# Refining a minibinder against adenylate kinase

A loop tryptophan, preceded by a glycine and an arginine, marked the chosen site on an adenylate kinase from Actinomycetota. The surrounding surface offered many basic side chains, several acidic ones and small hydrophobic patches. The structures and binding effects described here all came from computation, and none was measured.

Target sequence: MRGHRLLVTGPSGAGSTTLGRSLATLWAVPHADVDDYLWLPTAPPYTHKRPVEERLALMHALFVPRAAWVLSGSLRGWGDGVIAQADGVVFLTIDADTRMDRLKRREYVRYGESIENGGAHEAAHHDFMHWARGYEDTEVPGRRSKDERWLARLTCPVLRLDSTRPLDLLVKAVTDWCGEEVTAGGRRP

Starting minibinder, 87 residues: SREEIIEAYKEVVREIRKLAKRLPLESIKEFFADFLEEYGFKELLDYFGFLKPVDIEDLEDFIDDFMEDNGDPEVYEDLVEFLKEQE

Modelled complex:
């Protein structure tokens, strides 16, 4: 489906980038990954945040004015002006065990054996995994509850999908939903 | 560290909830908007007005996002002190 501006998001490990890339490829529209704007391109990566003004300037220079695109990731707290441009939001849900398994694999892909057995990134890896496991916690900050409150305030259509489903079924579900619930250039309360 | 950010946020939440026992949400939102303006966070001030938090939890969620992205411990400490001054 073409001609829509879509945000694909969810908790860390939910697979929003994989789905976003697949949709954008199928629809022949730009795919934007929030991480490319959030992080400076350093070695090692994902260590230094880009200033917010620079993130927004790059987003507006590269994709935001276009009639259609797929943005994947989380940008609340700094990118809500971009979120307001979206015609719809896809929110991926996932059980904690599957999410944590995915995150562990992604950490290994990103950092290799350095996350284990006294490696250079072991402490950071453990801190990240501990933080990520707490998504379901109901105590402050209550990140699942925070996501639910945020979704409830959106004025555009929202589609919730179980991201443990096969990717081709997720792509079909989003495509069908866009044809029925998302109007070009339309955002509705 | 992420632990330090979480602990700073919990302290901010404690102070906000103290204020909420005796002040309406709109007064507390004005205090936070004043803080953002004083610290030169004009872009975030516009964003704060855009979200229009409707209850204390929404305000706390906005502040959590702010602290995570602007993770300077001195800013957190200043926010806590700013809120205490409104008590």
């Amino acid at each position: 489906m073409r001609g829509h501006r879509l945000l694909v998001t969810g908790p860390s490990g939910a697979g929003s980038t994989t789905l976003g890339r697949s949709l954008a490829t199928l629809w022949a529209v730009p795919h934007a990954d929030v991480d490319d704007y959030l992080w400076l391109p350093t070695a090692p990566p994902y260590t230094h945040k880009r200033p917010v003004e620079e993130r927004l300037a790059l987003m507006h220079a590269l994709f935001v004015p276009r009639a259609a695109w797929v943005l994947s990731g989380s940008l609340r707290g700094w990118g809500d002006g971009v979120i307001a441009q979206a015609d719809g939001v896809v929110f991926l849900t996932i059980d904690a065990d599957t999410r944590m398994d995915r995150l562990k694999r992604r950490e290994y892909v990103r950092y290799g054996e350095s996350i284990e057995n006294g490696g250079a990134h072991e402490a950071a890896h453990h801190d990240f995994m501990h933080w990520a496991r707490g998504y379901e916690d109901t105590e402050v900050p209550g990140r699942r509850s925070k996501d639910e409150r945020w979704l409830a305030r959106l004025t555009c259509p929202v589609l919730r999908l179980d991201s443990t489903r096969p990717l081709d079924l997720l792509v079909k579900a989003v495509t069908d939903w866009c044809g029925e619930e998302v109007t070009a250039g339309g955002r509705r309360p | 560290s992420r632990e330090e950010i979480i602990e700073a946020y919990k302290e901010v939440v404690r102070e906000i909830r103290k204020l909420a026992k005796r002040l309406p949400l709109e007064s507390i939102k004005e205090f936070f908007a004043d803080f953002l303006e004083e610290y030169g966070f004009k872009e975030l001030l516009d964003y704060f007005g855009f979200l229009k938090p409707v209850d204390i939890e929404d305000l706390e969620d906005f502040i959590d996002d702010f602290m995570e992205d602007n993770g300077d411990p001195e800013v957190y400490e200043d926010l806590v002190e700013f809120l205490k001054e409104q008590e």

In the starting model, the binder's acidic helix 4 faced target residues including K146, R149 and R153. Helix 3 lay against the target's E53, G77 and D80, and helix 1 against its W131, V140 and P141. Each mutant was made from, and compared with, the best design so far, called the baseline. All substitutions were in the binder.

## 1. D65N

Binder D65 rested against target R76 and G77 and formed a salt bridge with K146. Predicted affinity fell when it became asparagine, and the mutant could not be placed reliably on the target. Because asparagine is nearly the same size but neutral, the missing charge was the likely cause.

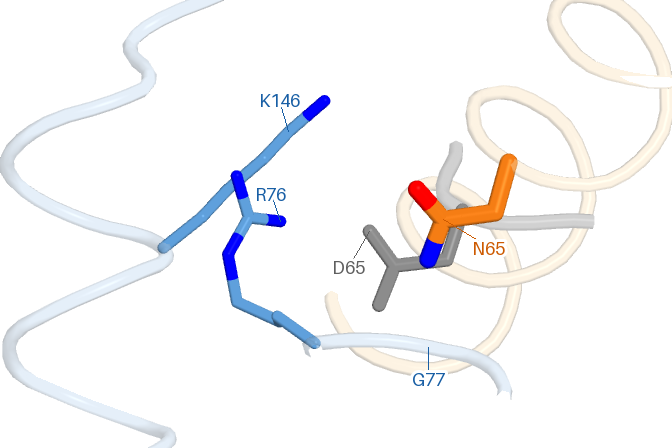
D65N beside target R76, G77 and K146, with the old side chain in gray, the new one in orange and target residues in blue. These views use one predicted model apiece and draw its polar contacts as dashes; only those that persist from model to model count as bonds in the text.

## 2. R2Y/F48Y

Binder R2 lay against target W131, while F48 had no consistent partner. The mutant scored above the starting design and became the baseline. Y2 contacted target D127 and W131, and Y48 reached G77 and W78. Either tyrosine could have improved packing, but their contributions were not separated.

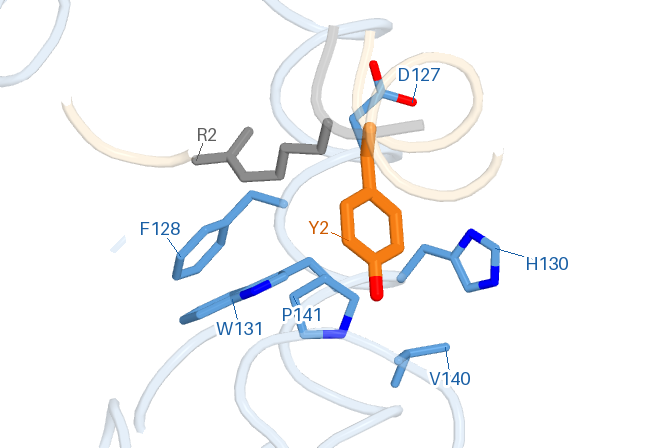
R2Y among target residues including D127, F128 and W131.

## 3. D58Y/D69S

Both aspartates formed salt bridges, D58 with target R153 and D69 with target K49 and R55. Replacing them was predicted to be strongly deleterious, and no dependable binding geometry emerged. The loss of acids facing a basic surface was a plausible cause, although neither substitution could be singled out.

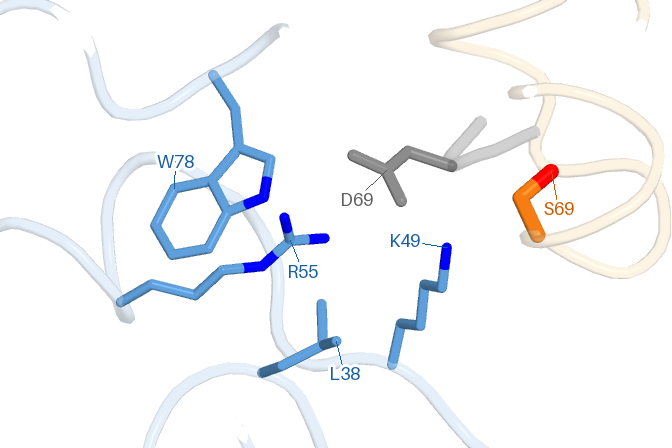
D69S near target K49, R55 and W78.

## 4. D69N

Here D69, the partner of target K49 and R55, was changed alone to its amide. The substitution was predicted to be neutral and was not kept. N69 hydrogen-bonded through its backbone to target R55, made a hydrogen bond to the backbone of R76 and leaned on W78. These contacts may have offset the lost salt bridges.

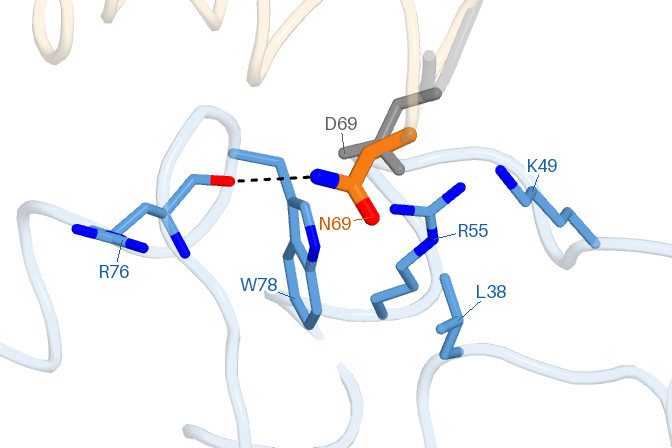
D69N with target K49, R55, R76 and W78.

## 5. E3D

Binder E3, which only grazed target H130, was shortened by one methylene group. The mutant scored about level with the baseline, which was retained. D3 formed a hydrogen bond to H130, showing that an added contact need not improve a design.

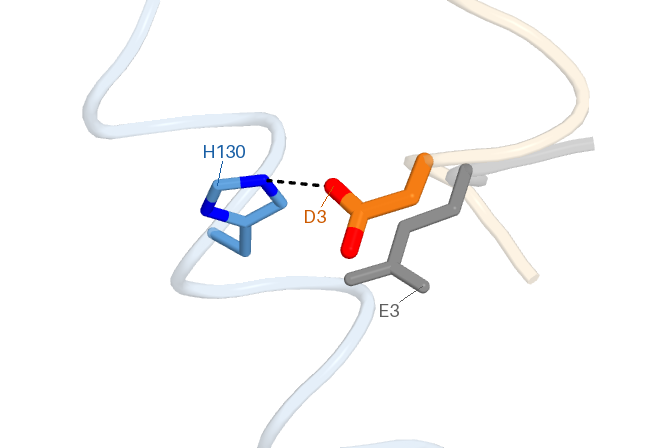
E3D beside target H130.

## 6. L44I/D65L

L44 touched target V52, and D65 paired with target R76 and K146. Predicted affinity fell sharply in the double mutant, whose position on the target was uncertain. Leucine, like asparagine in mutant 1, removed the charge at position 65, which probably contributed. An additional cost from the branched I44 could not be excluded.

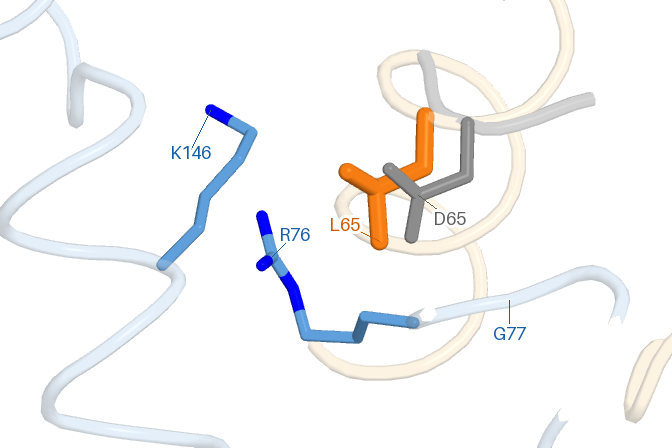
D65L near target R76, G77 and K146.

## 7. Y47V/I63V

Y47 lay across target V52, E53 and L56, whereas I63 made no lasting contact. The two valines were expected to enhance affinity, and both entered the baseline. V47 settled against target G77 and W78, while V63 still lacked a partner. The smaller residue at 47 may have fitted this loop better, but V63 could also have acted through the binder's own packing.

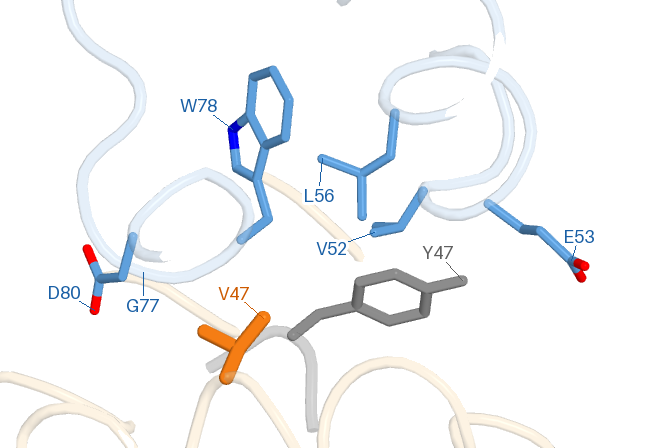
Y47V among target V52, E53, L56, G77 and W78.

## 8. F62R/N70D

F62 made only glancing contact with target G77, as did N70 with target V52. This mutant scored far below the baseline and gave no trustworthy model of the complex. Such marginal contacts did not explain the drop or reveal which substitution caused it.

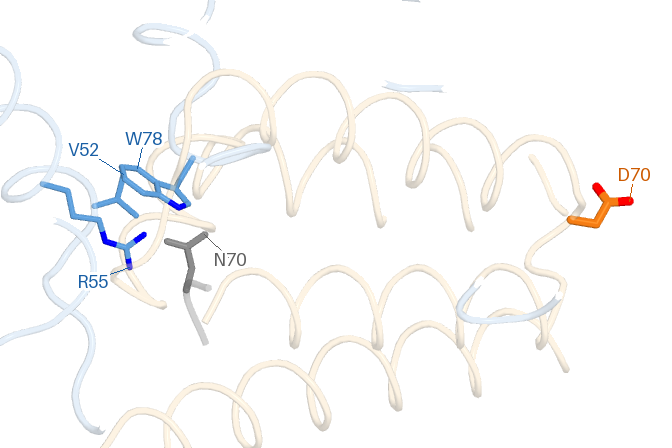
N70D near target V52, R55 and W78, with the mutant overlaid on the earlier design's pose.

## 9. D64S/D69N

D64 formed a salt bridge with target K146, and D69 with target K49. Predicted affinity was essentially unchanged by the two substitutions, and neither was adopted. S64 hydrogen-bonded to K146 and touched target P141, while N69 repeated its contacts from mutant 4. Neutral polar groups apparently could stand in for these charges.

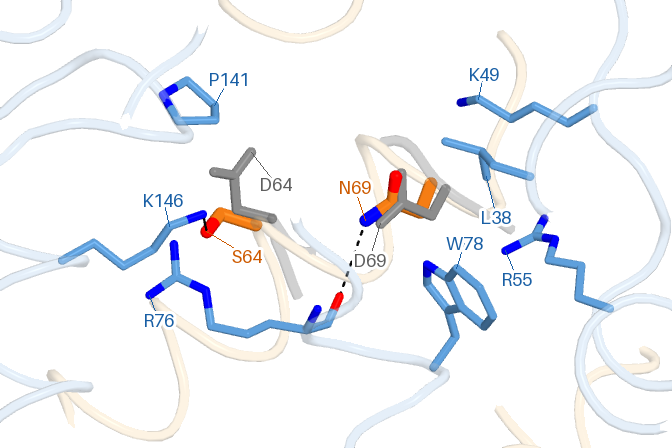
D64S and D69N with target residues including K49, R55, W78, P141 and K146.

## 10. V13I/D69N

V13 brushed target V140, and D69 again began paired with target K49. The combination was expected to reduce affinity. I13 held no stable contact, N69 packed against and hydrogen-bonded to target W78, and salt bridges from binder E57 to R149 and binder D65 to R76 disappeared. Since D69N had been tolerated before, suspicion fell on the larger isoleucine, although it was not tested alone.

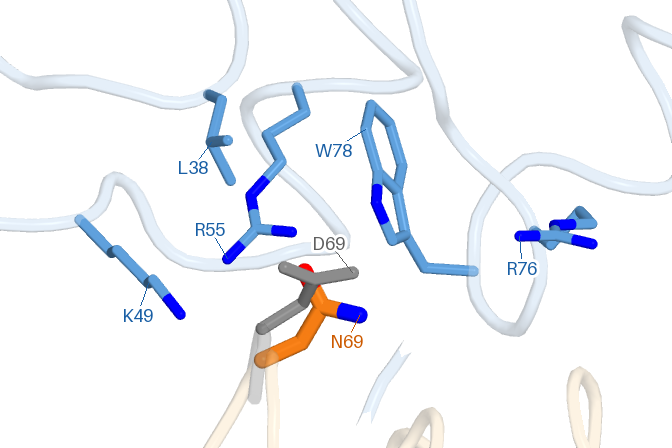
D69N beside target K49, R55, R76 and W78.

## 11. E3T

In the current baseline, E3 sat close to another negative charge, target D127. Threonine was predicted to be beneficial and was carried forward. T3 hydrogen-bonded to D127 through both backbone and side chain. It probably replaced repulsion with attraction, which would also fit the lack of gain from the still acidic E3D.

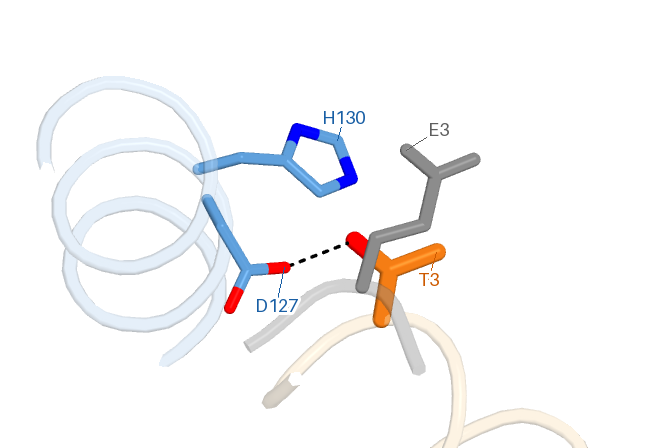
E3T with target D127 and H130.

## 12. Y2N/E57Y

Y2 covered target D127, F128 and W131 and made a backbone hydrogen bond to D127, while E57 formed a salt bridge with target R149. The mutant scored below the baseline. N2 gained a side-chain hydrogen bond to D127 but lost F128, and Y57 touched R149 without the ion pair. Reduced aromatic packing, lost charge or both could have been responsible.

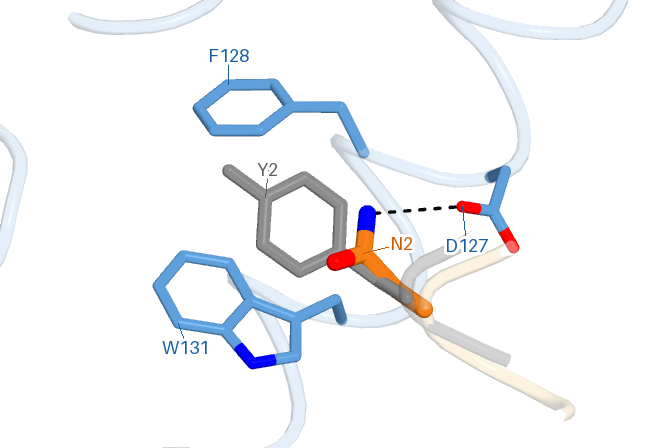
Y2N against target D127, F128 and W131.

## 13. F62R

F62, now in faint contact with target D80, was replaced by arginine alone. Predicted affinity rose, and the mutant became the baseline. R62 formed a salt bridge with D80, and binder D61 gained one with target R153. Local charge pairing was the likely benefit, even within an acidic helix. This result pointed to N70D, or the combination, as the problem in mutant 8, though the baseline had since acquired T3.

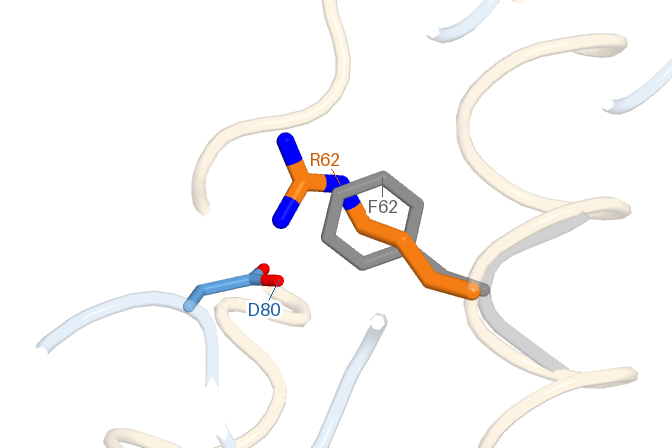
F62R beside target D80.

## 14. D61E/D69T

D61 lay against target K146 and paired with R149 and R153, while D69 now rested on target W78. The substitutions were expected to reduce affinity greatly, and the binder's placement became unreliable. A longer acid at 61 or a branched side chain at 69 might have fitted poorly, but no dependable contacts were available to decide.

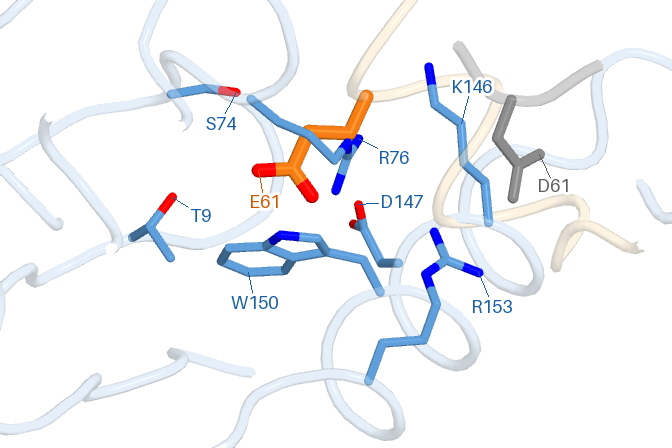
D61E near target R76, K146, W150 and R153, with the mutant superimposed on the earlier design's pose.

## 15. L44Y

L44 made a hydrophobic contact with target V52. Tyrosine at this position was predicted to be deleterious. Y44 still touched V52, and binder V47 now did so too, so the contacts offered no clear explanation. The larger, more polar ring may simply have suited the space less well.

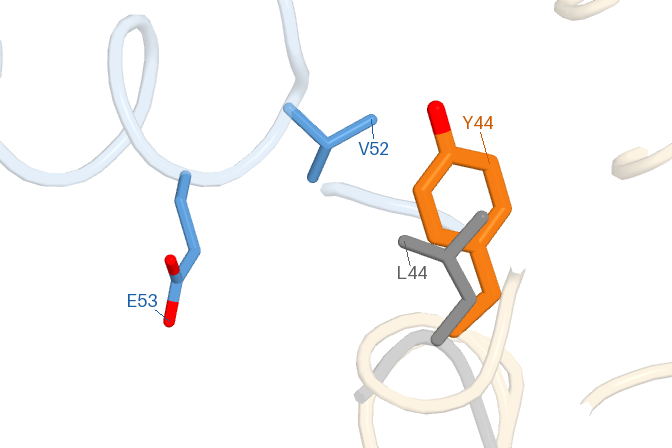
L44Y next to target V52 and E53.

## 16. D61E/D69Q

D61, next to target K146, R149 and R153, was lengthened again, and D69, against target W78, became glutamine. The mutant scored far below the baseline. E61 kept its contacts with K146 and R149, but both it and binder D58 lost their salt bridges to R153. Q69 stayed on W78 and hydrogen-bonded to target R55. The large losses in both D61E mutants suggested that side-chain length mattered at 61, although each also altered position 69.

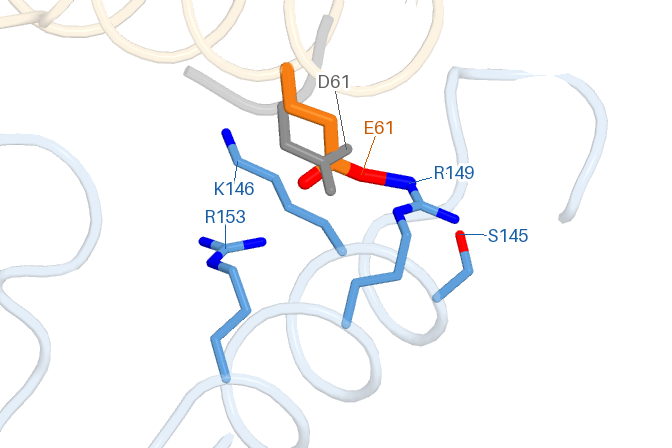
D61E with target S145, K146, R149 and R153.

## The final design

The best design was mutant 13, which carried R2Y/E3T/Y47V/F48Y/F62R/I63V. It scored far above the starting design, and its interface was modelled with confidence.

Final sequence: SYTEIIEAYKEVVREIRKLAKRLPLESIKEFFADFLEEYGFKELLDVYGFLKPVDIEDLEDRVDDFMEDNGDPEVYEDLVEFLKEQE

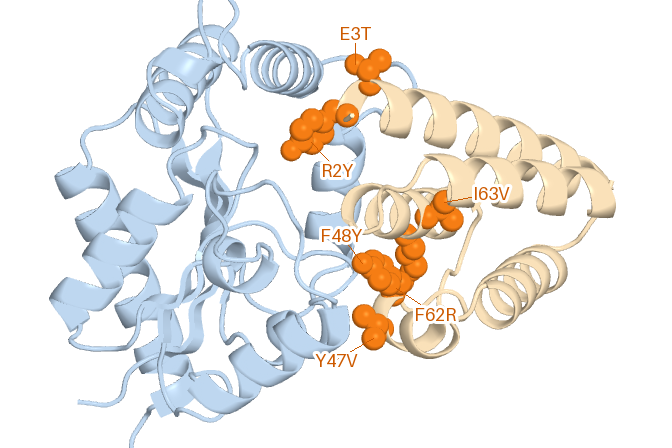
The final complex, with the target in pale blue, the binder in pale orange and side chains that differ from the start as orange spheres.

## What the target wanted from a binder

The predictions favored an acidic face on helix 4, with binder E57, D58, D61 and D65 meeting target R76, K146, R149 and R153. The evidence for charge was clearest at position 65. Serine at 64 and asparagine at 69 were tolerated, while position 62 did better with arginine opposite target D80.

On helix 1, the favored arrangement placed tyrosine at 2 against target F128 and W131 and a small, neutral hydrogen-bond donor at 3 beside D127, with binder Y9 and V13 against V140. On helix 3, it placed leucine at 44 against target V52, and a compact valine at 47 and tyrosine at 48 against W78. The gains involving positions 2, 47 and 48 all came from paired substitutions.

The predictions argued against neutralizing D65 or putting tyrosine at 44. Less directly, through double mutants, they discouraged removing the acids at 57 and 58, lengthening D61, enlarging V13, shrinking Y2, adding an acid at 70, or placing serine, threonine or glutamine at 69.